The target was primosomal replication protein N from Lautropia, or possibly one domain of it. Its site consisted of strands and neighbouring loops, faced by an 86-residue minibinder with three helices.

Target sequence: MQQAARDLAVPAPADDHPEASAPARNHLELTAILSERETLRYNLSGVPVVECVLTHESILPEAGIDRRVNLRVQAVAIGDVAHRLVEIDPGTRLSVSGFLAQARKSTRIVCLHLTRIDQY

Starting binder: ESPAEIRARLERGARAFVERNKPYLRDLFRRARARARREGGDADEAINAELLELFDELGPFASREQRDLFLRFVRRFMQQMLDADQ

Modelled complex:
């Protein structure tokens, strides 16, 4: 995703030149509660964006024992998925898919980029 | 592109940005002011910092001077929006 505001002098080429190599894998599926959702915004390229926080609780096997998992993750929906997320009230249980990326220049925070959202 | 054409383009972009993002910008303004009251900070600085983070997501500016000019246009149109709300 490459975006700039329509009236800014940043070119927006539809130029995806993936290098010829083995397919990259970065895919995450998660069941979660939508804990917080920010107001819909549009980035400088005019693309809709909704930021949110997802929380997840589960018990998962690890090294032969059951581990209680508590997770709070920043997430973002960009494009058509953003329009779907704005219609979902906080507190709703979701099944989501997406990929992980750095949230911003601060390198310690990751963000889940949502590509699919299903309600239970 | 002449300096005048650049200025006009940035102004148009800022107006469109504010028009497109009114609900979000109202929330941003409210949050920044509330935070400044709690923590004793300058609300204008908080608003500018949040806006600059949004602008950095795509980094569309040829120079820091153009980014700063764009910010000034955004703040101007934001204030017009807030004044009209009253």
């Amino acid at each position: 995703m490459q975006q700039a505001a329509r009236d800014l002098a940043v070119p927006a080429p539809a130029d995806d030149h993936p290098e010829a190599s083995a397919p990259a894998r970065n895919h995450l599926e998660l069941t979660a509660i939508l804990s917080e959702r920010e107001t819909l915004r549009y980035n400088l390229s005019g693309v809709p964006v909704v930021e949110c926080v997802l929380t997840h609780e589960s018990i998962l096997p690890e090294a032969g024992i059951d581990r209680r998992v508590n997770l709070r993750v920043q997430a973002v929906a960009i494009g058509d998925v953003a329009h779907r997320l704005v219609e979902i009230d906080p507190g709703t249980r979701l099944s989501v898919s997406g990929f992980l990326a750095q949230a911003r220049k601060s390198t310690r925070i990751v963000c889940l980029h949502l590509t699919r959202i299903d309600q239970y | 592109e002449s300096p005048a054409e650049i200025r006009a383009r940035l102004e148009r972009g800022a107006r469109a940005f504010v028009e497109r993002n009114k609900p979000y910008l109202r929330d941003l303004f409210r949050r920044a002011r509330a935070r400044a009251r709690r923590e004793g900070g300058d609300a204008d600085e908080a608003i500018n910092a949040e806006l600059l983070e949004l602008f950095d997501e795509l980094g569309p500016f040829a120079s820091r001077e153009q980014r700063d000019l764009f910010l000034r246009f955004v703040r101007r149109f934001m204030q017009q929006m807030l004044d009209a709300d009253q």

The site centred on target residues E38 to S45, including the charged R41, aromatic Y42 and hydrophobic L44, with E51 and R104 nearby. Every structure and binding effect described here was computed, not measured. Each variant was made from and compared with the baseline, the best design up to that point.

## Variant 1: L10F and Y24E

These helix 1 edits greatly reduced predicted binding. Binder L10 had no steady target contact, whereas Y24 lay against target T39 and R41. The variant could not be placed reliably, so loss of that aromatic packing was only a plausible cause.

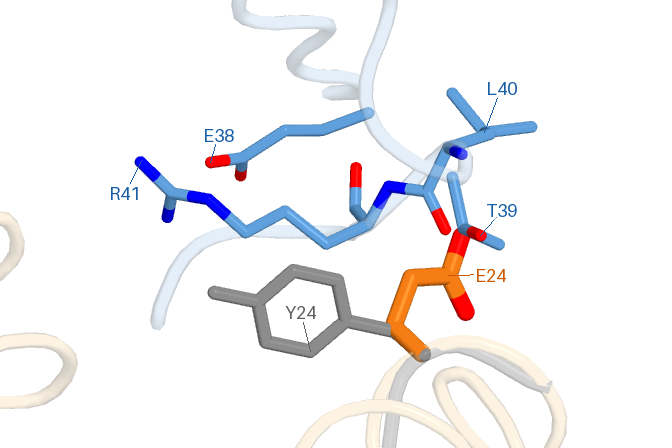
Y24E overlaid on the baseline pose, with the old side chain gray, the new one orange, and target E38, T39, L40 and R41 blue. Each close-up shows one of several predicted models, with close polar atoms joined by dashes; only those that persist from model to model count as bonds in the text.

## Variant 2: L54F

On its own, L54F in helix 2 was predicted to impair binding severely. The leucine had rested against target R41. No dependable pose emerged, but the larger, more rigid phenylalanine may have fitted poorly beside that arginine.

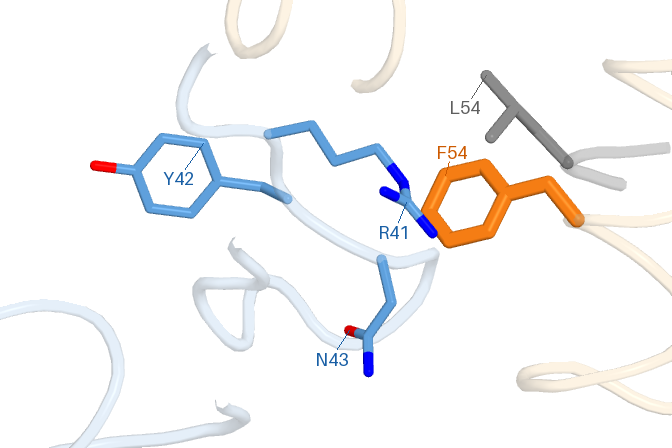
L54F with target R41, Y42 and N43.

## Variant 3: G59I and F70L

The variant with G59I and F70L was far inferior by the score. Binder G59, in a loop, had no lasting target contact, while F70 in helix 3 met target L44. Restricting the loop or shrinking the hydrophobic contact could have hurt, and the uncertain pose left both possibilities open.

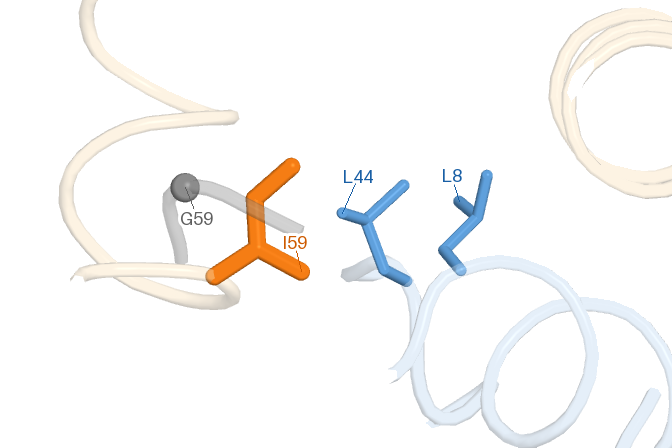
G59I with target L8 and L44.

## Variant 4: Y24S and D56E

With Y24S and D56E, predicted binding fell sharply, and the binder's placement became unclear. Serine was probably too small to replace the tyrosine's packing against target T39 and R41. Binder D56 in helix 2 had no consistent partner, though its edit could not be excluded as a cause.

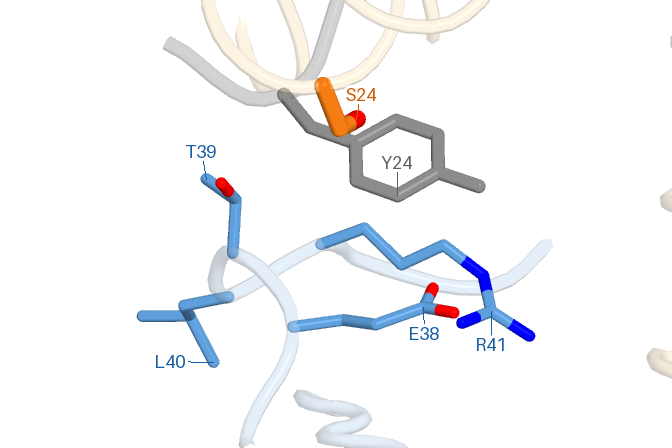
Y24S with target E38, T39, L40 and R41.

## Variant 5: R20A and P60N

Together, R20A and P60N were predicted to improve binding. In helix 1, R20 had leaned on target Y42 and G46, whereas alanine only grazed Y42. Loop position 60 made no steady contact before or after. The pose shifted, but the contacts did not explain the gain. Both edits entered the baseline.

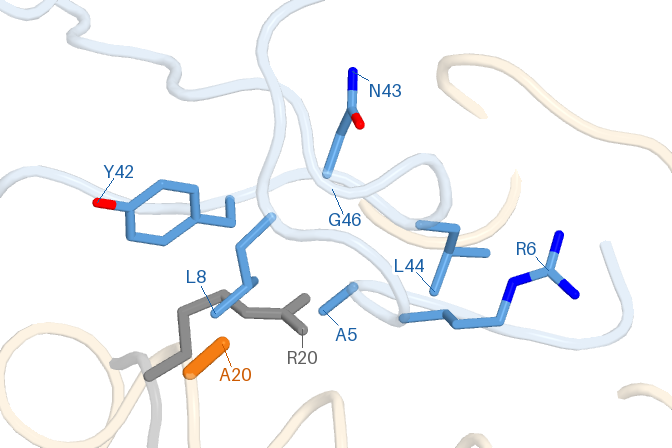
R20A with target residues including Y42, N43, L44 and G46.

## Variant 6: D27N and F70W

Combining D27N with F70W was predicted to be strongly deleterious. Binder D27 in helix 1 had hydrogen-bonded to target T39, and F70 had touched target L44. Tryptophan may have been too bulky there, although no reliable pose was available to check.

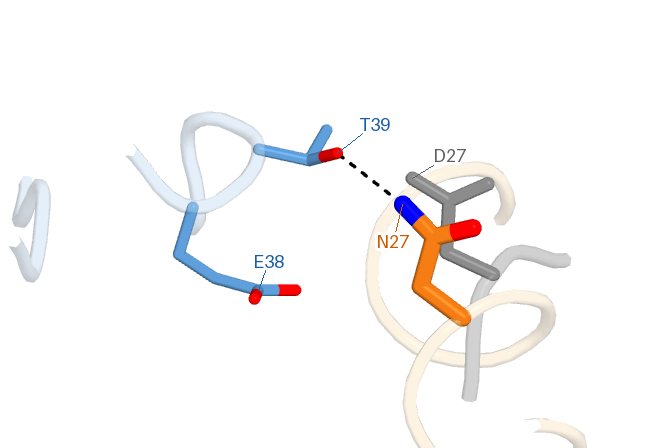
D27N with target E38 and T39.

## Variant 7: N21I and L54Q

With N21I and L54Q, the modelled interface deteriorated badly, leaving no trustworthy pose. In helix 1, N21 had nestled against target R41 and Y42 and hydrogen-bonded to the latter's backbone, which an isoleucine side chain cannot do. Glutamine also introduced polarity where L54 had met target R41. Either change could have mattered.

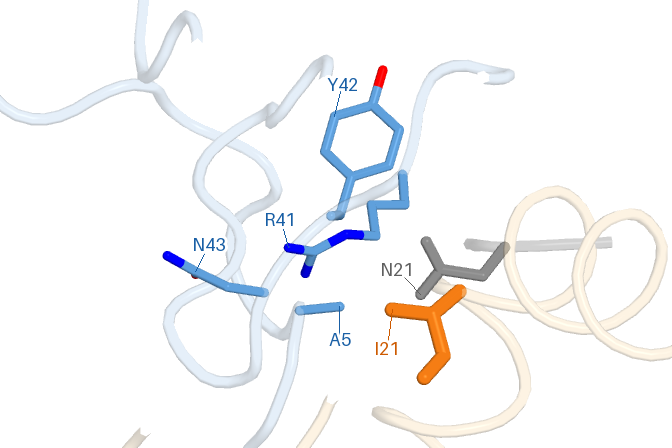
N21I overlaid on the baseline pose, with target R41, Y42 and N43.

## Variant 8: R9L and Y24E

With R9L and Y24E in helix 1, predicted binding was much reduced. Binder R9 had no regular target contact, and the new pose was uncertain. Glutamate might in principle pair with target R41, but both Y24E variants suggested that charge was a poor substitute for the ring's packing.

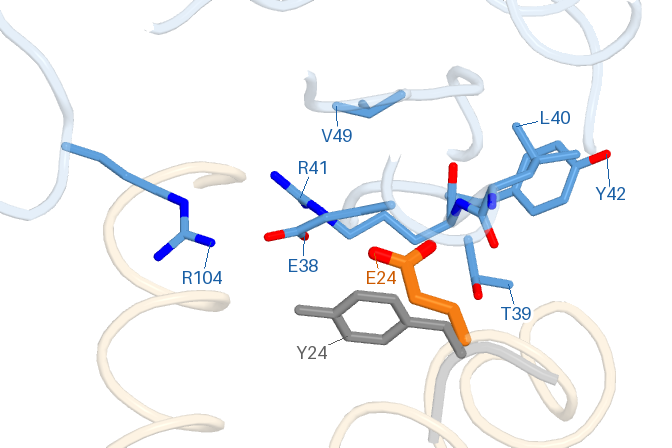
Y24E overlaid on the baseline pose, with target residues including T39, R41 and Y42.

## Variant 9: F55L and L58T

The helix 2 pair F55L and L58T was superior by the score. Leucine at 55 preserved the contact with target L44. Threonine at 58 still lay against target N43 and added a hydrogen bond to the backbone of target L44, which the old leucine side chain could not offer. A close approach between like charges, binder E57 and target E51, also disappeared. The new bond plausibly helped, but neither edit was tested alone. Both were carried forward.

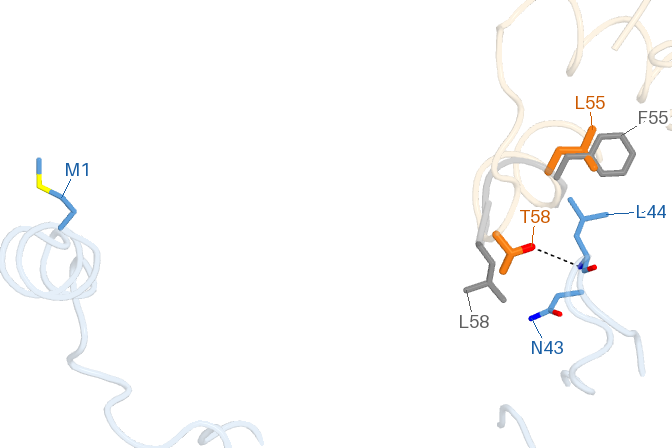
L58T and F55L with target N43 and L44.

## Variant 10: N21Y

The single edit N21Y was predicted to impair binding heavily. It replaced the small amide that had bonded to the backbone of target Y42 with a large ring. Although the variant had no convincing pose, the result suggested that this spot suited a compact hydrogen-bonding group.

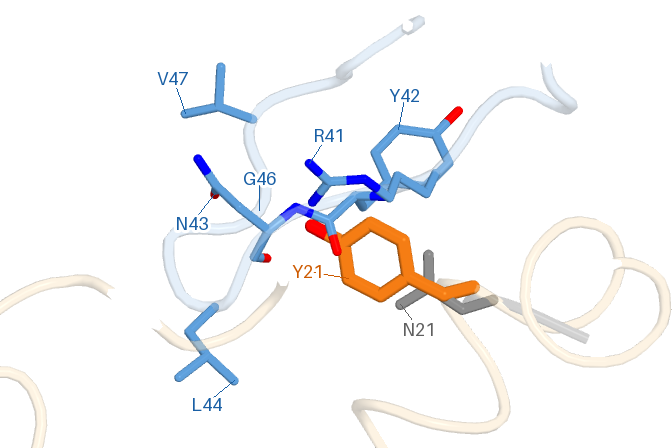
N21Y overlaid on the baseline pose, with target residues including R41, Y42 and N43.

## Variant 11: Y24L and T58Y

Y24L with T58Y proved far inferior by the score. One edit removed the ring that had covered target T39 and R41, and the other put a bulky residue where threonine had reached the backbone of target L44. With the placement unresolved, either could have been responsible.

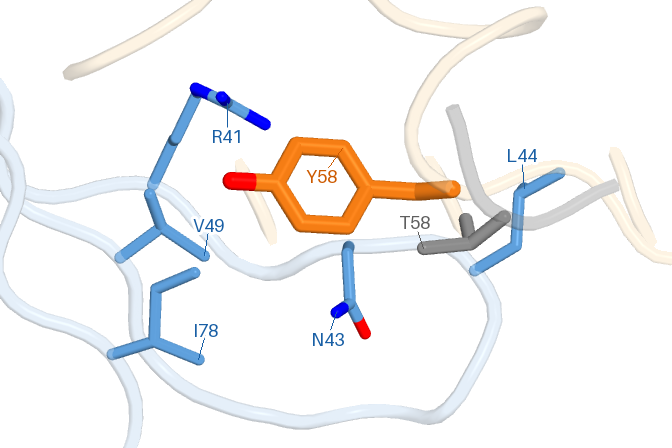
T58Y overlaid on the baseline pose, with target residues including R41, N43 and L44.

## Variant 12: P23Y and L55F

After P23Y and L55F, the modelled interface deteriorated greatly. Position 23 in helix 1 still only brushed target T39, and the restored F55 still met target L44, but the binder moved. Its N60 gained contact with target L44, and its E50 escaped the like charge of target E38. However, binder E57 lost its salt bridge to target R41, and T58 stopped packing against target N43. Those losses may have outweighed the gains.

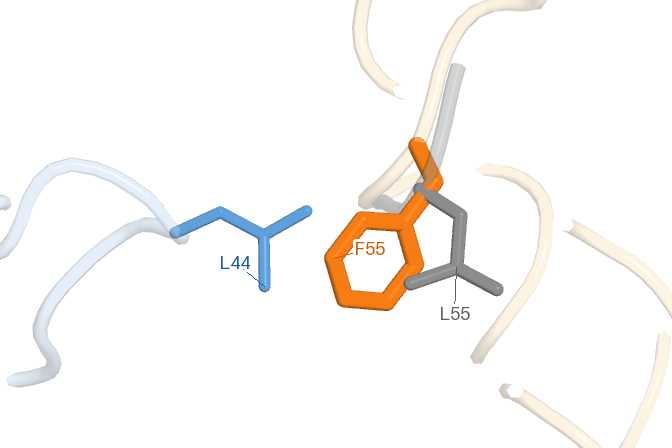
L55F with target L44, the old binder overlaid on the new pose.

## Variant 13: A20V and D56N

A20V plus D56N was predicted to be highly deleterious. Binder A20 had only skimmed target Y42, and D56 had no stable target contact. The variant could not be positioned with confidence, and these sparse contacts did not explain the result.

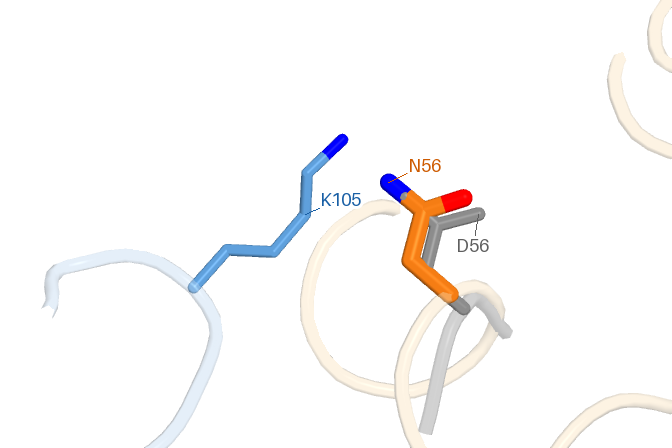
D56N overlaid on the baseline pose, with target K105.

## Variant 14: E53Q and L54Y

E53Q and L54Y in helix 2 reduced predicted binding steeply. Binder E53 had packed against target R104 and formed a salt bridge with it, which neutral glutamine cannot make. Tyrosine placed a ring where L54 had met target R41. Both were plausible liabilities, but no credible pose distinguished them.

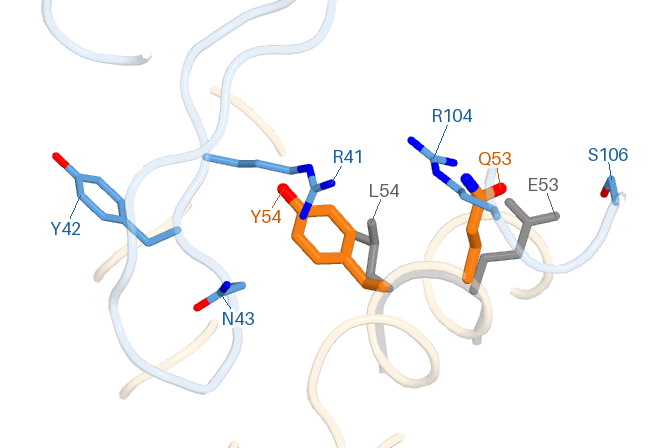
E53Q and L54Y overlaid on the baseline pose, with target residues including R41, N43 and R104.

## Variant 15: E53D and L54F

The combination of E53D and L54F was much inferior by the score. Aspartate kept the packing and salt bridge with target R104, while phenylalanine touched target N43 as well as R41. Yet the pose shifted, breaking binder E57's bridge to target R41 and T58's bond to the target backbone. Since L54F had also fared badly alone, its bulk was the likelier cause.

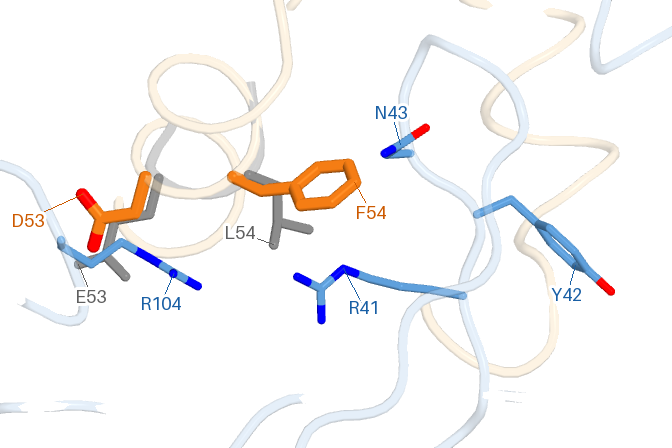
L54F and E53D with target R41, Y42, N43 and R104, the old binder overlaid on the new pose.

## Variant 16: D27N and E57T

D27N and E57T were predicted to impair binding substantially. Binder D27 by now scarcely reached target T39, and asparagine made a hydrogen bond there. Threonine at 57, however, traded the salt bridge with target R41 for packing against target R104.

As the binder shifted, its L55 packing and T58 hydrogen bond with target L44 were lost. These losses apparently outweighed both the new bond and the separation of binder E50 from target E38.

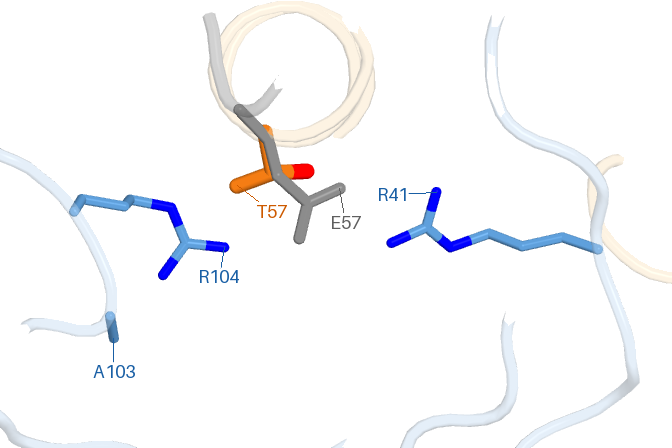
E57T with target R41, A103 and R104, the old binder overlaid on the new pose.

## Variant 17: E50R

The charge reversal E50R in helix 2 improved predicted binding. The glutamate had sat near the similarly negative target E38, whereas arginine formed salt bridges with both target E38 and E51. Turning repulsion into attraction probably outweighed two new like-charge approaches, binder R50 near target R41 and binder E57 near target E51. The edit joined the baseline.

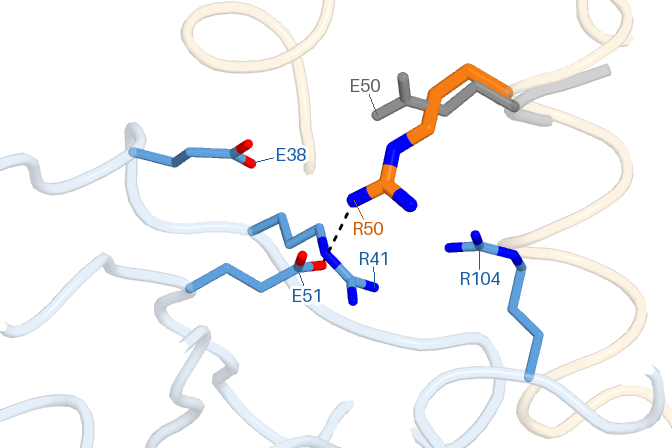
E50R with target E38, R41, E51 and R104.

## What the predictions favoured

Variant 17 was the best design overall, carrying R20A, E50R, F55L, L58T and P60N. It was far superior to the start by the score, and its interface was predicted with confidence.

Final binder: ESPAEIRARLERGARAFVEANKPYLRDLFRRARARARREGGDADEAINARLLELLDETGNFASREQRDLFLRFVRRFMQQMLDADQ

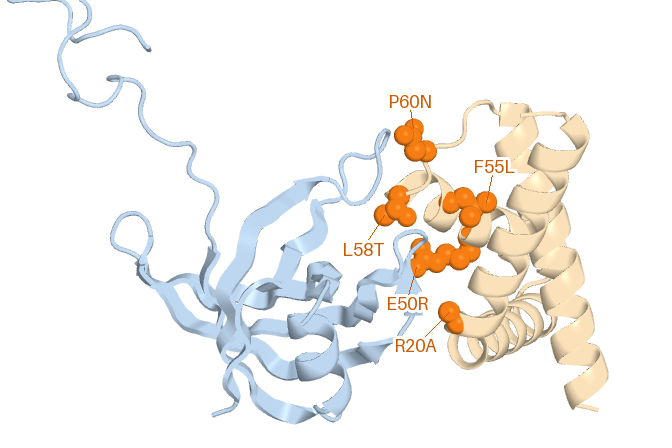
The whole final complex, with the target pale blue, the binder pale orange and side chains that differ from the start as orange spheres.

The predictions favoured a binder that surrounded target L44 with hydrophobic side chains, here F17, L55, F61 and F70. Beside them, the compact polar binder residues N21 and T58 hydrogen-bonded to the target backbone at Y42 and L44. Target R41 was best served by an aromatic ring at binder position 24, a leucine at 54 and a negative charge at 57. Complementary charges completed the interface, with an acid at binder position 53 for target R104 and an arginine at 50 for target E38 and E51.

The clearest things to avoid, each supported by a single edit, were tyrosine at binder position 21, phenylalanine at 54 and glutamate in place of arginine at 50. Replacing binder Y24, E57 or F70 was also disfavoured, though only tested alongside other edits. In these models, an added local contact did not pay off when the binder also shifted and lost its salt bridge to target R41.